The target was protein cII from Pseudomonas.

Target sequence: MLNPTEIRPLLKQWITRVMPHDAQDVFIEELCFIDKARRADLVHANGKLSAFEIKSHADTLSRWGGQQEAYLACFDEVWLCCHSKHLIKALEVSIPTVGILVVDDYSGMAMIRSAKSNRSQDKFHLTGFLWRDELDSLAKSFGINVRGKDLIKDVRHKVSDALPLADIRDCVLQTLKNRYS

Starting minibinder sequence: MYRLIIEIEDKKEKEKIKKEFGVKPLDDKGNIVEIFAKDDEDLLALIEALLKYPSVFIKELKKE

This is the structural model for those sequences.
Amino acid sequence: MLNPTEIRPLLKQWITRVMPHDAQDVFIEELCFIDKARRADLVHANGKLSAFEIKSHADTLSRWGGQQEAYLACFDEVWLCCHSKHLIKALEVSIPTVGILVVDDYSGMAMIRSAKSNRSQDKFHLTGFLWRDELDSLAKSFGINVRGKDLIKDVRHKVSDALPLADIRDCVLQTLKNRYS
Amino acid sequence: MYRLIIEIEDKKEKEKIKKEFGVKPLDDKGNIVEIFAKDDEDLLALIEALLKYPSVFIKELKKE
Repeated sequence: MLNPTEIRPLLKQWITRVMPHDAQDVFIEELCFIDKARRADLVHANGKLSAFEIKSHADTLSRWGGQQEAYLACFDEVWLCCHSKHLIKALEVSIPTVGILVVDDYSGMAMIRSAKSNRSQDKFHLTGFLWRDELDSLAKSFGINVRGKDLIKDVRHKVSDALPLADIRDCVLQTLKNRYS
Repeated sequence: MYRLIIEIEDKKEKEKIKKEFGVKPLDDKGNIVEIFAKDDEDLLALIEALLKYPSVFIKELKKE
């Protein structure tokens, strides 16, 4: 039976076959978000920031409800990649915009349903992907006053209060693509 | 009851699937087909069987 470490390369291969993946596009493993309270198993950054949760045969879906909500706060698309034994529970408990992939013990992988683009991201949580100098640069480019004495969370609040989601999202996406290239 | 719509690219796989399952063609060439599963157990068995076919793409799955 495949464990999460064995499923991840199969998932990467599936992603590169069915989704746009150019030379600048990146995979990020074990990406922390929400102030390190959460960790995404696999993230794909192309024109979108897509998070994939991996649930092997040995895993349960008992924590998936809270996990998917946290992912939706930070990512353009959210996917569950689970062993086929979890299919029925996955369909039952997954939010309708969440994509579902199944994998078997023979490296077969199938998309059960596609993820939909998510516009419910939390601007404050998105700013958490940026280091202080990256936050300062974003603020400066939009004319937001930031002082050296401001705490990083104060800068995040200023940015998230002043900018629309799309500007923050675009900055985060490009920043992560540069950082992990 | 579940309604599944699949696309099958490979001709040999299409013929095998037609023999194994009750399919209803949705396009002129029969590359896109509809399959029903009566309940959760049938759906799981259907999906696990379809995973054996590399050219199958699931277009839609809906509980009715």

Everything said here about structures and binding comes from computed predictions, not from measurements.

## Positions 2 and 43

We began by changing the binder's tyrosine 2 to aspartate and leucine 43 to tryptophan: probably a far worse binder. Tyr2, on the first strand, had grazed the target's Ile88, while Leu43, on the second helix, had rested against Leu87 and Ile88. The mutant could not be placed reliably on the target. Either a charge or a bulky ring might have upset this greasy patch, and we kept neither.

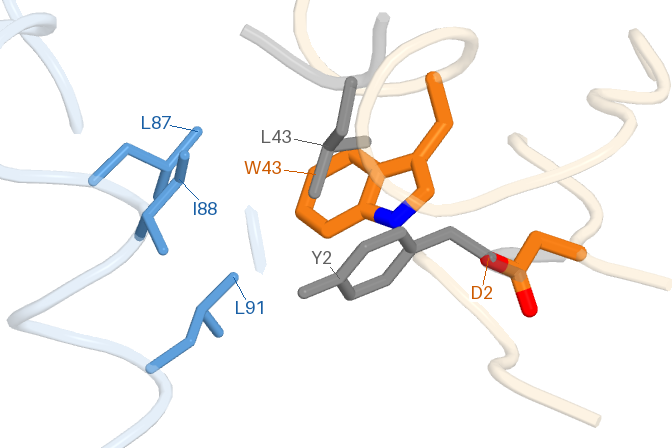
Leucine 43 to tryptophan and tyrosine 2 to aspartate, with old side chains in gray, new ones in orange, and the target's Leu87, Ile88 and Leu91 in blue. Only one of the repeated predictions is pictured each time, with dashes for its possible hydrogen bonds; the text follows the consensus of the predictions, so the two can differ.

## Positions 44 and 57

The mutant with leucine 44 to isoleucine and phenylalanine 57 to glutamate was predicted to bind better than the parent sequence. On the second helix, Leu44 had only brushed the target's Ser84 and Leu87, whereas Ile44 packed against Ile88. On the third strand, Glu57 gave up the phenylalanine's contact with the target's Met111, and the binder's Leu51 also lost touch with Val102. Better helix packing may have outweighed those losses, though neither substitution was tried alone. Both were carried forward.

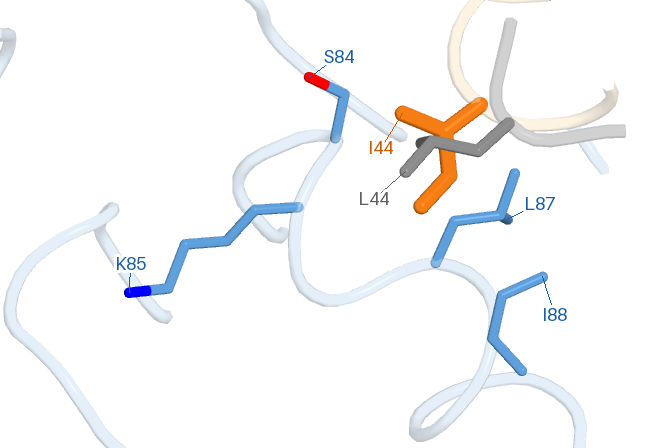
Leucine 44 to isoleucine, beside the target's Ser84, Lys85, Leu87 and Ile88.

## Position 52

Relative to this new parent sequence, lysine 52 to histidine gave a roughly equivalent binder in the prediction. Lys52, on the second helix, had made no lasting contact. His52 hydrogen-bonded to the target's Asp104 and lay against both it and Tyr106, while the binder's Leu51 regained Val102. The added contacts brought no clear benefit, so the lysine stayed.

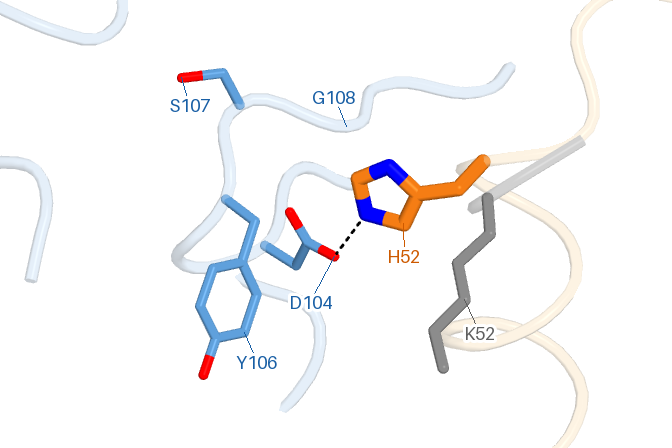
Lysine 52 to histidine, with the target's Asp104, Tyr106, Ser107 and Gly108.

## Position 43

Applied by itself, leucine 43 to tryptophan was computed to disfavor binding strongly. Leu43 had packed against the target's Leu87, and with tryptophan there, no dependable binding arrangement emerged. Both mutants containing Trp43 thus fared badly, suggesting that this spot had room for a leucine but not a double ring. We retained Leu43.

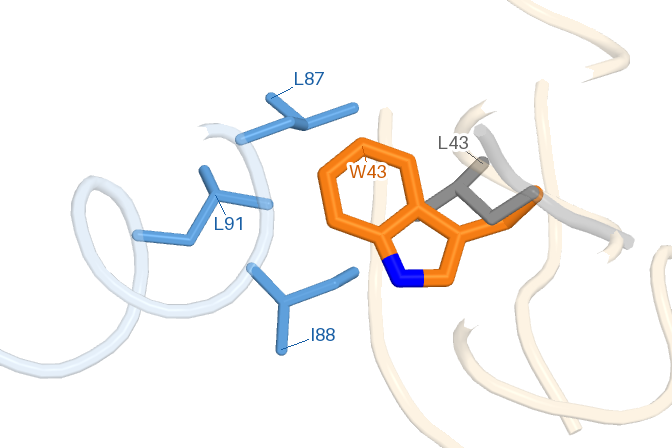
Leucine 43 to tryptophan, laid onto the earlier design's pose, with the target's Leu87, Ile88 and Leu91.

## Positions 44 and 47

Next came isoleucine 44 to methionine with isoleucine 47 to leucine, and this mutant was expected to bind much less strongly than the parent sequence. Ile44 had contacted the target's Ile88, and Ile47 had bridged Leu87 and Ile112. Afterwards the binder's placement was uncertain. Both replacements were hydrophobic, so side-chain shape probably mattered at one or both sites. The isoleucines stayed.

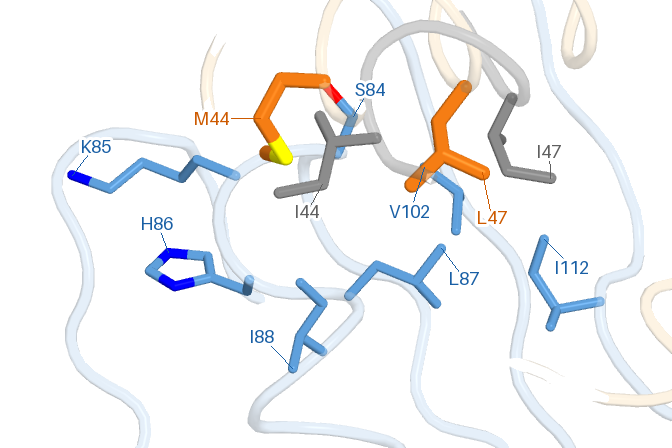
Isoleucine 44 to methionine and isoleucine 47 to leucine, with target residues including Leu87, Ile88, Val102 and Ile112.

## Positions 2, 48 and 51

Then we had tyrosine 2 to histidine, glutamate 48 to aspartate and leucine 51 to phenylalanine: probably a much poorer binder. His2 skimmed the target's Ile88, as tyrosine had. On the second helix, the shorter Asp48 kept the hydrogen bond to Ser84 but no longer packed against it. Phe51 added Val102 and Val103 to the leucine's partners, Asp104, Gly108, Met109 and Ala110. Touching more of the target was evidently no guarantee, and the contacts did not single out a cause. All three were dropped.

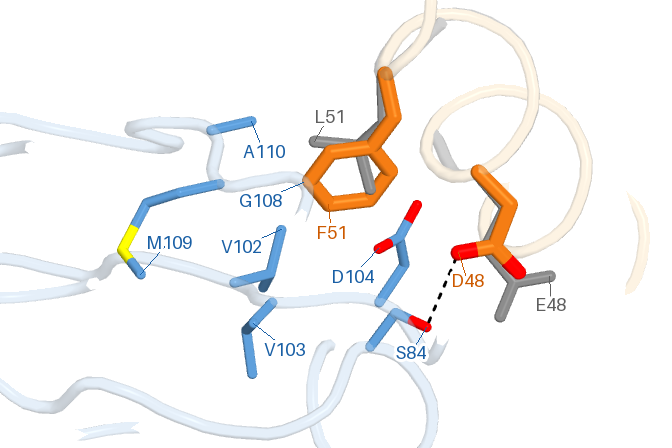
Leucine 51 to phenylalanine and glutamate 48 to aspartate, with target residues including Ser84, Val102, Asp104 and Met109.

## Position 2

The tyrosine 2 to tryptophan mutant was modelled as a better binder than the parent sequence. Where tyrosine had hardly reached the target's Ile88, tryptophan settled against both Ile88 and Leu91, although the binder's Leu61 lost its own contact with Leu91. The broad indole ring probably covered this hydrophobic face of the target helix more fully. Trp2 joined the parent sequence.

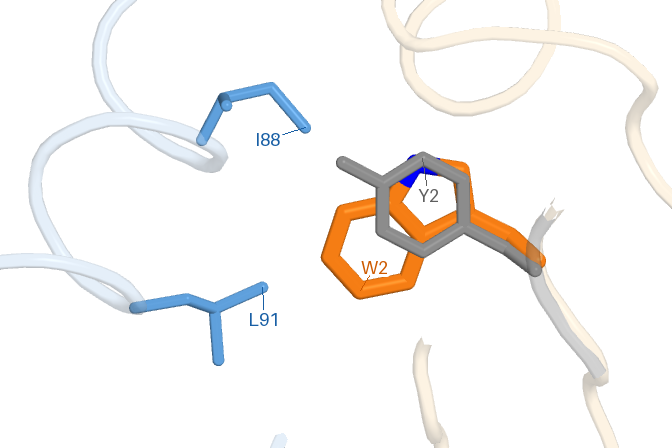
Tyrosine 2 to tryptophan, next to the target's Ile88 and Leu91.

## Positions 46, 50 and 51

Relative to that design, leucine 46 to phenylalanine, leucine 50 to isoleucine and leucine 51 to alanine left predicted binding about the same. Helix positions 46 and 50 made no persistent target contact before or after. Ala51 lost Asp104 and Ala110, kept Gly108 and Met109, and formed a backbone-to-backbone hydrogen bond with Met109. The binder's Ile44 gained Ser84 and Leu87, and Ile47 gained Val102. Gains and losses may have cancelled, and nothing was adopted.

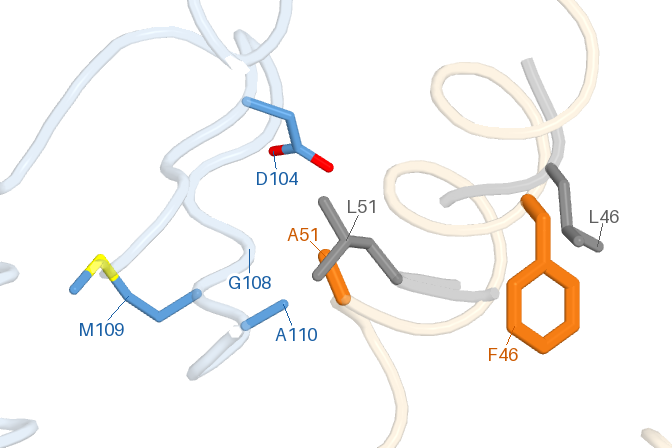
Leucine 51 to alanine and leucine 46 to phenylalanine, with the target's Asp104, Gly108, Met109 and Ala110.

## Positions 50, 51 and 58

Applied to the same parent sequence, leucine 50 to isoleucine, leucine 51 to alanine and isoleucine 58 to valine disfavored binding in the prediction. Ile50 stayed out of the interface, and Ala51 again traded side-chain contacts for the backbone bond to the target's Met109. On the third strand, Ile58 had grazed Met111 and Ile112, whereas Val58 packed on Ile112. The binder's Ile44 picked up Ser84, and Ile47 picked up Val102. These contacts did not explain the decline, and we set the mutant aside.

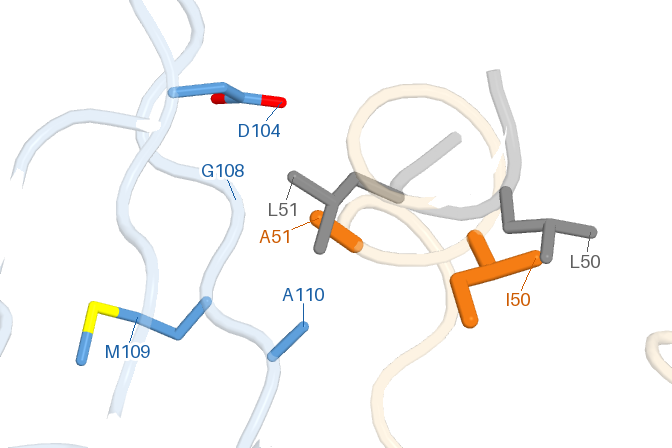
Leucine 51 to alanine and leucine 50 to isoleucine, with the target's Asp104, Gly108, Met109 and Ala110.

## Positions 47, 52 and 58

With isoleucine 47 to alanine, lysine 52 to histidine and isoleucine 58 to valine, the mutant was expected to bind far less strongly. Ala47 scarcely reached the target's Leu87 and Ile112, against which isoleucine had packed. His52 engaged Asp104 and Tyr106, and Val58 met Met111 and Ile112. Elsewhere, the binder's Leu51 gained Val102, Glu57 gained Met111, and the Pro54 backbone hydrogen-bonded to Arg17. A hollow left at position 47 was the likeliest cause, though it was not isolated. None was kept.

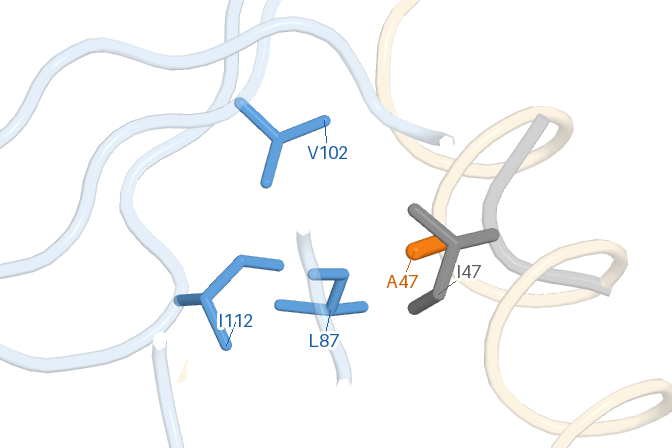
Isoleucine 47 to alanine, facing the target's Leu87, Val102 and Ile112.

## Position 51

Then came leucine 51 to alanine on its own: probably a worse binder. The methyl group kept the target's Gly108 and Met109 but lost Asp104 and Ala110, and this time no backbone hydrogen bond appeared. The binder's Ile44 gained Ser84 and Leu87, apparently too little compensation in this background. The parent sequence kept its leucine.

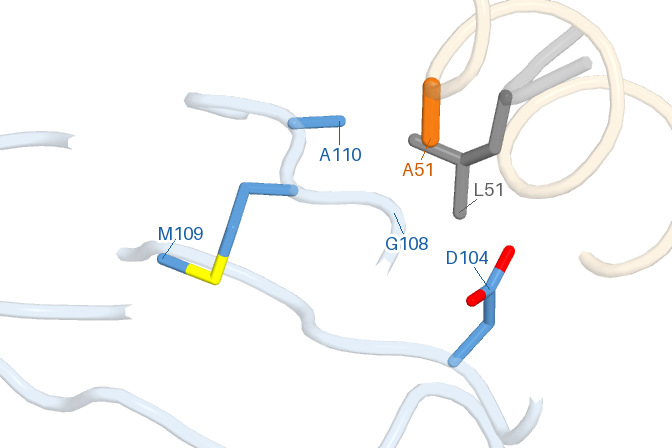
Leucine 51 to alanine, with the target's Asp104, Gly108, Met109 and Ala110.

## Positions 40, 48 and 51

The mutant with aspartate 40 to glutamine, glutamate 48 to leucine and leucine 51 to glutamine was predicted to be far worse than the parent sequence. Asp40, on the second helix, had leaned on the target's Ile88, Glu48 had hydrogen-bonded to Ser84, and Leu51 had covered the strands around Met109. No trustworthy complex was obtained. Leucine cannot make that side-chain hydrogen bond, and glutamine brought polarity to a packing site, but the blame could not be divided. We discarded all three.

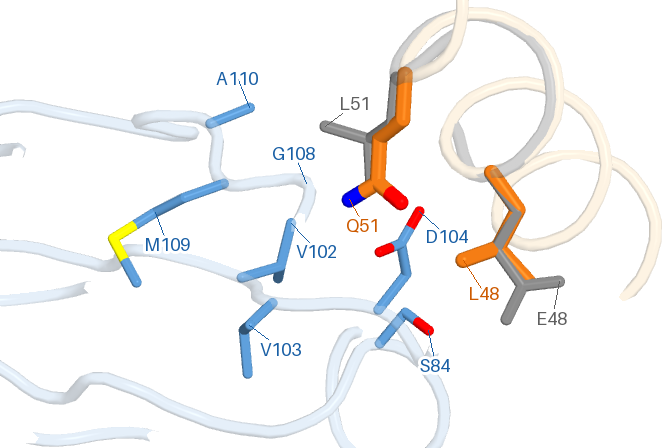
Leucine 51 to glutamine and glutamate 48 to leucine, laid onto the earlier design's pose, with target residues including Ser84, Asp104 and Met109.

## Position 57

Relative to the parent sequence, glutamate 57 to threonine made an about equally good binder, as modelled. Neither side chain held a steady contact with the target, which suggested that the negative charge at this strand position was dispensable. Glu57 remained.

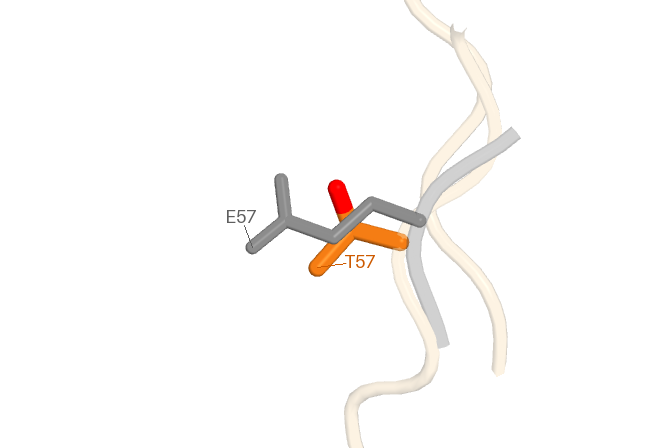
Glutamate 57 to threonine, with no target residue close enough to be drawn.

## Positions 51, 52 and 58

Applied together, leucine 51 to alanine, lysine 52 to histidine and isoleucine 58 to valine were computed to favor binding. Ala51 gave up the target's Asp104 but held Gly108, Met109 and Ala110, with the backbone bond to Met109. His52 hydrogen-bonded to Asp104 and packed on Tyr106 and Gly108, and Val58 rested on Ile112. The binder's Ile44 moved from Ile88 to Ser84 and Leu87, and Ile47 gained Val102.

Alone, Ala51 had been predicted to hurt, and His52, in an earlier parent sequence, to be neutral. Perhaps the alanine let the helix approach closely while the histidine took over Asp104, though the share due to Val58 was unknown. All three were carried forward.

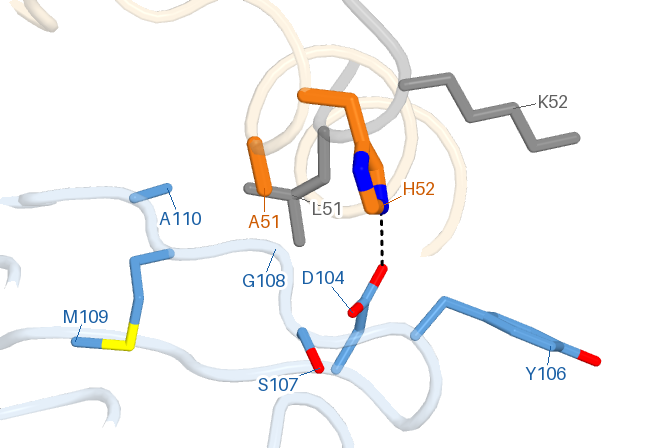
Leucine 51 to alanine and lysine 52 to histidine, with target residues including Asp104, Tyr106, Gly108 and Met109.

## Positions 44, 51 and 58

With isoleucine 44 to threonine, alanine 51 to histidine and valine 58 to tyrosine, the mutant was expected to bind much more weakly than this parent sequence. Ile44 had packed on the target's Ser84 and Leu87, Ala51 had sat against the Met109 backbone, and Val58 had met Ile112. The prediction now settled on no convincing complex. The two rings may have crowded their sites, or threonine may have offered too little hydrophobic surface. None was retained.

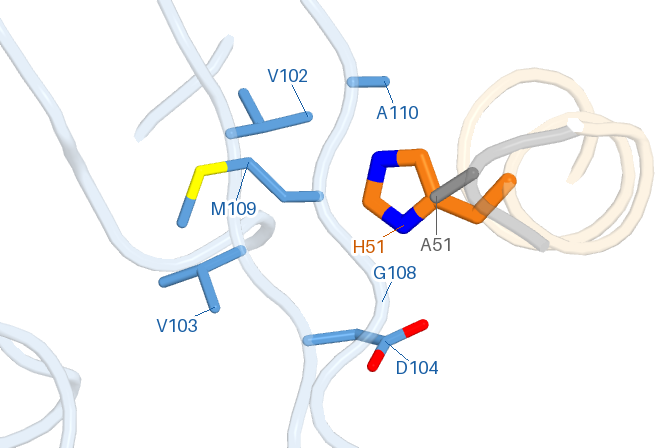
Alanine 51 to histidine, with target residues including Asp104, Gly108, Met109 and Ala110.

## Position 25

We also had proline 25 to isoleucine: probably a neutral change. This loop position made no lasting target contact with either residue. The binder's Glu48 lost a contact with Asp104, and Ala51 lost one with Ala110, at no evident cost. Pro25 stayed.

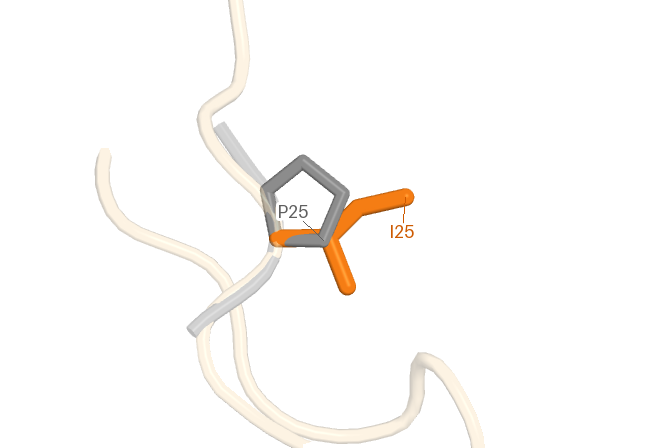
Proline 25 to isoleucine, with no target residue near enough to be drawn.

## What the predictions favored

The best design carried Trp2, Ile44, Ala51, His52, Glu57 and Val58. It was predicted to bind far better than the starting sequence, with a confidently modelled interface.

Final sequence: MWRLIIEIEDKKEKEKIKKEFGVKPLDDKGNIVEIFAKDDEDLIALIEALAHYPSVEVKELKKE

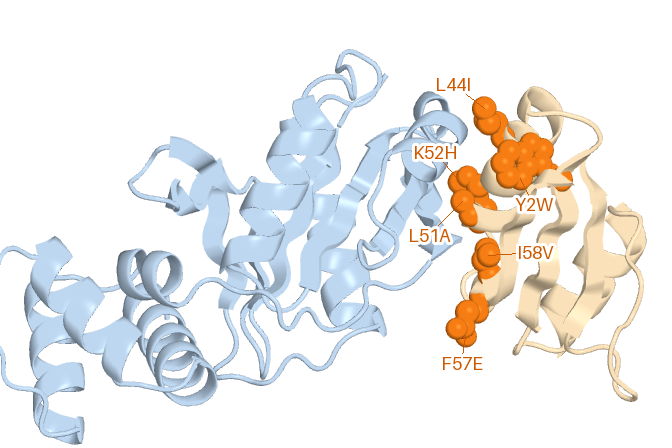
The whole final complex, with the target in pale blue, the binder in pale orange, and side chains that differ from the start as orange spheres.

Against the target helix bearing Ser84, Leu87, Ile88 and Leu91, the predictions favored a large aromatic at binder position 2, leucine at 43 and isoleucine at 44, with Asp40 and Leu61 also in contact. Ile47 linked that helix to the target's Val102 and Ile112, and Glu48 supplied a hydrogen bond to Ser84. Against the target's strands, they favored a small Ala51 beside Met109, but only as a set with His52, reaching Asp104 and Tyr106, and Val58 on Ile112. Positions 25 and 57 tolerated the single substitutions tried.

The clearest thing to avoid was tryptophan at 43. Mutants that replaced Ile47 or Glu48, put methionine or threonine at 44, or put a ring or glutamine at 51 were also predicted to bind far worse, although each carried other substitutions. Overall, the predictions favored well-fitted hydrophobic side chains flanked by hydrogen bonds to the target's Ser84 and Asp104.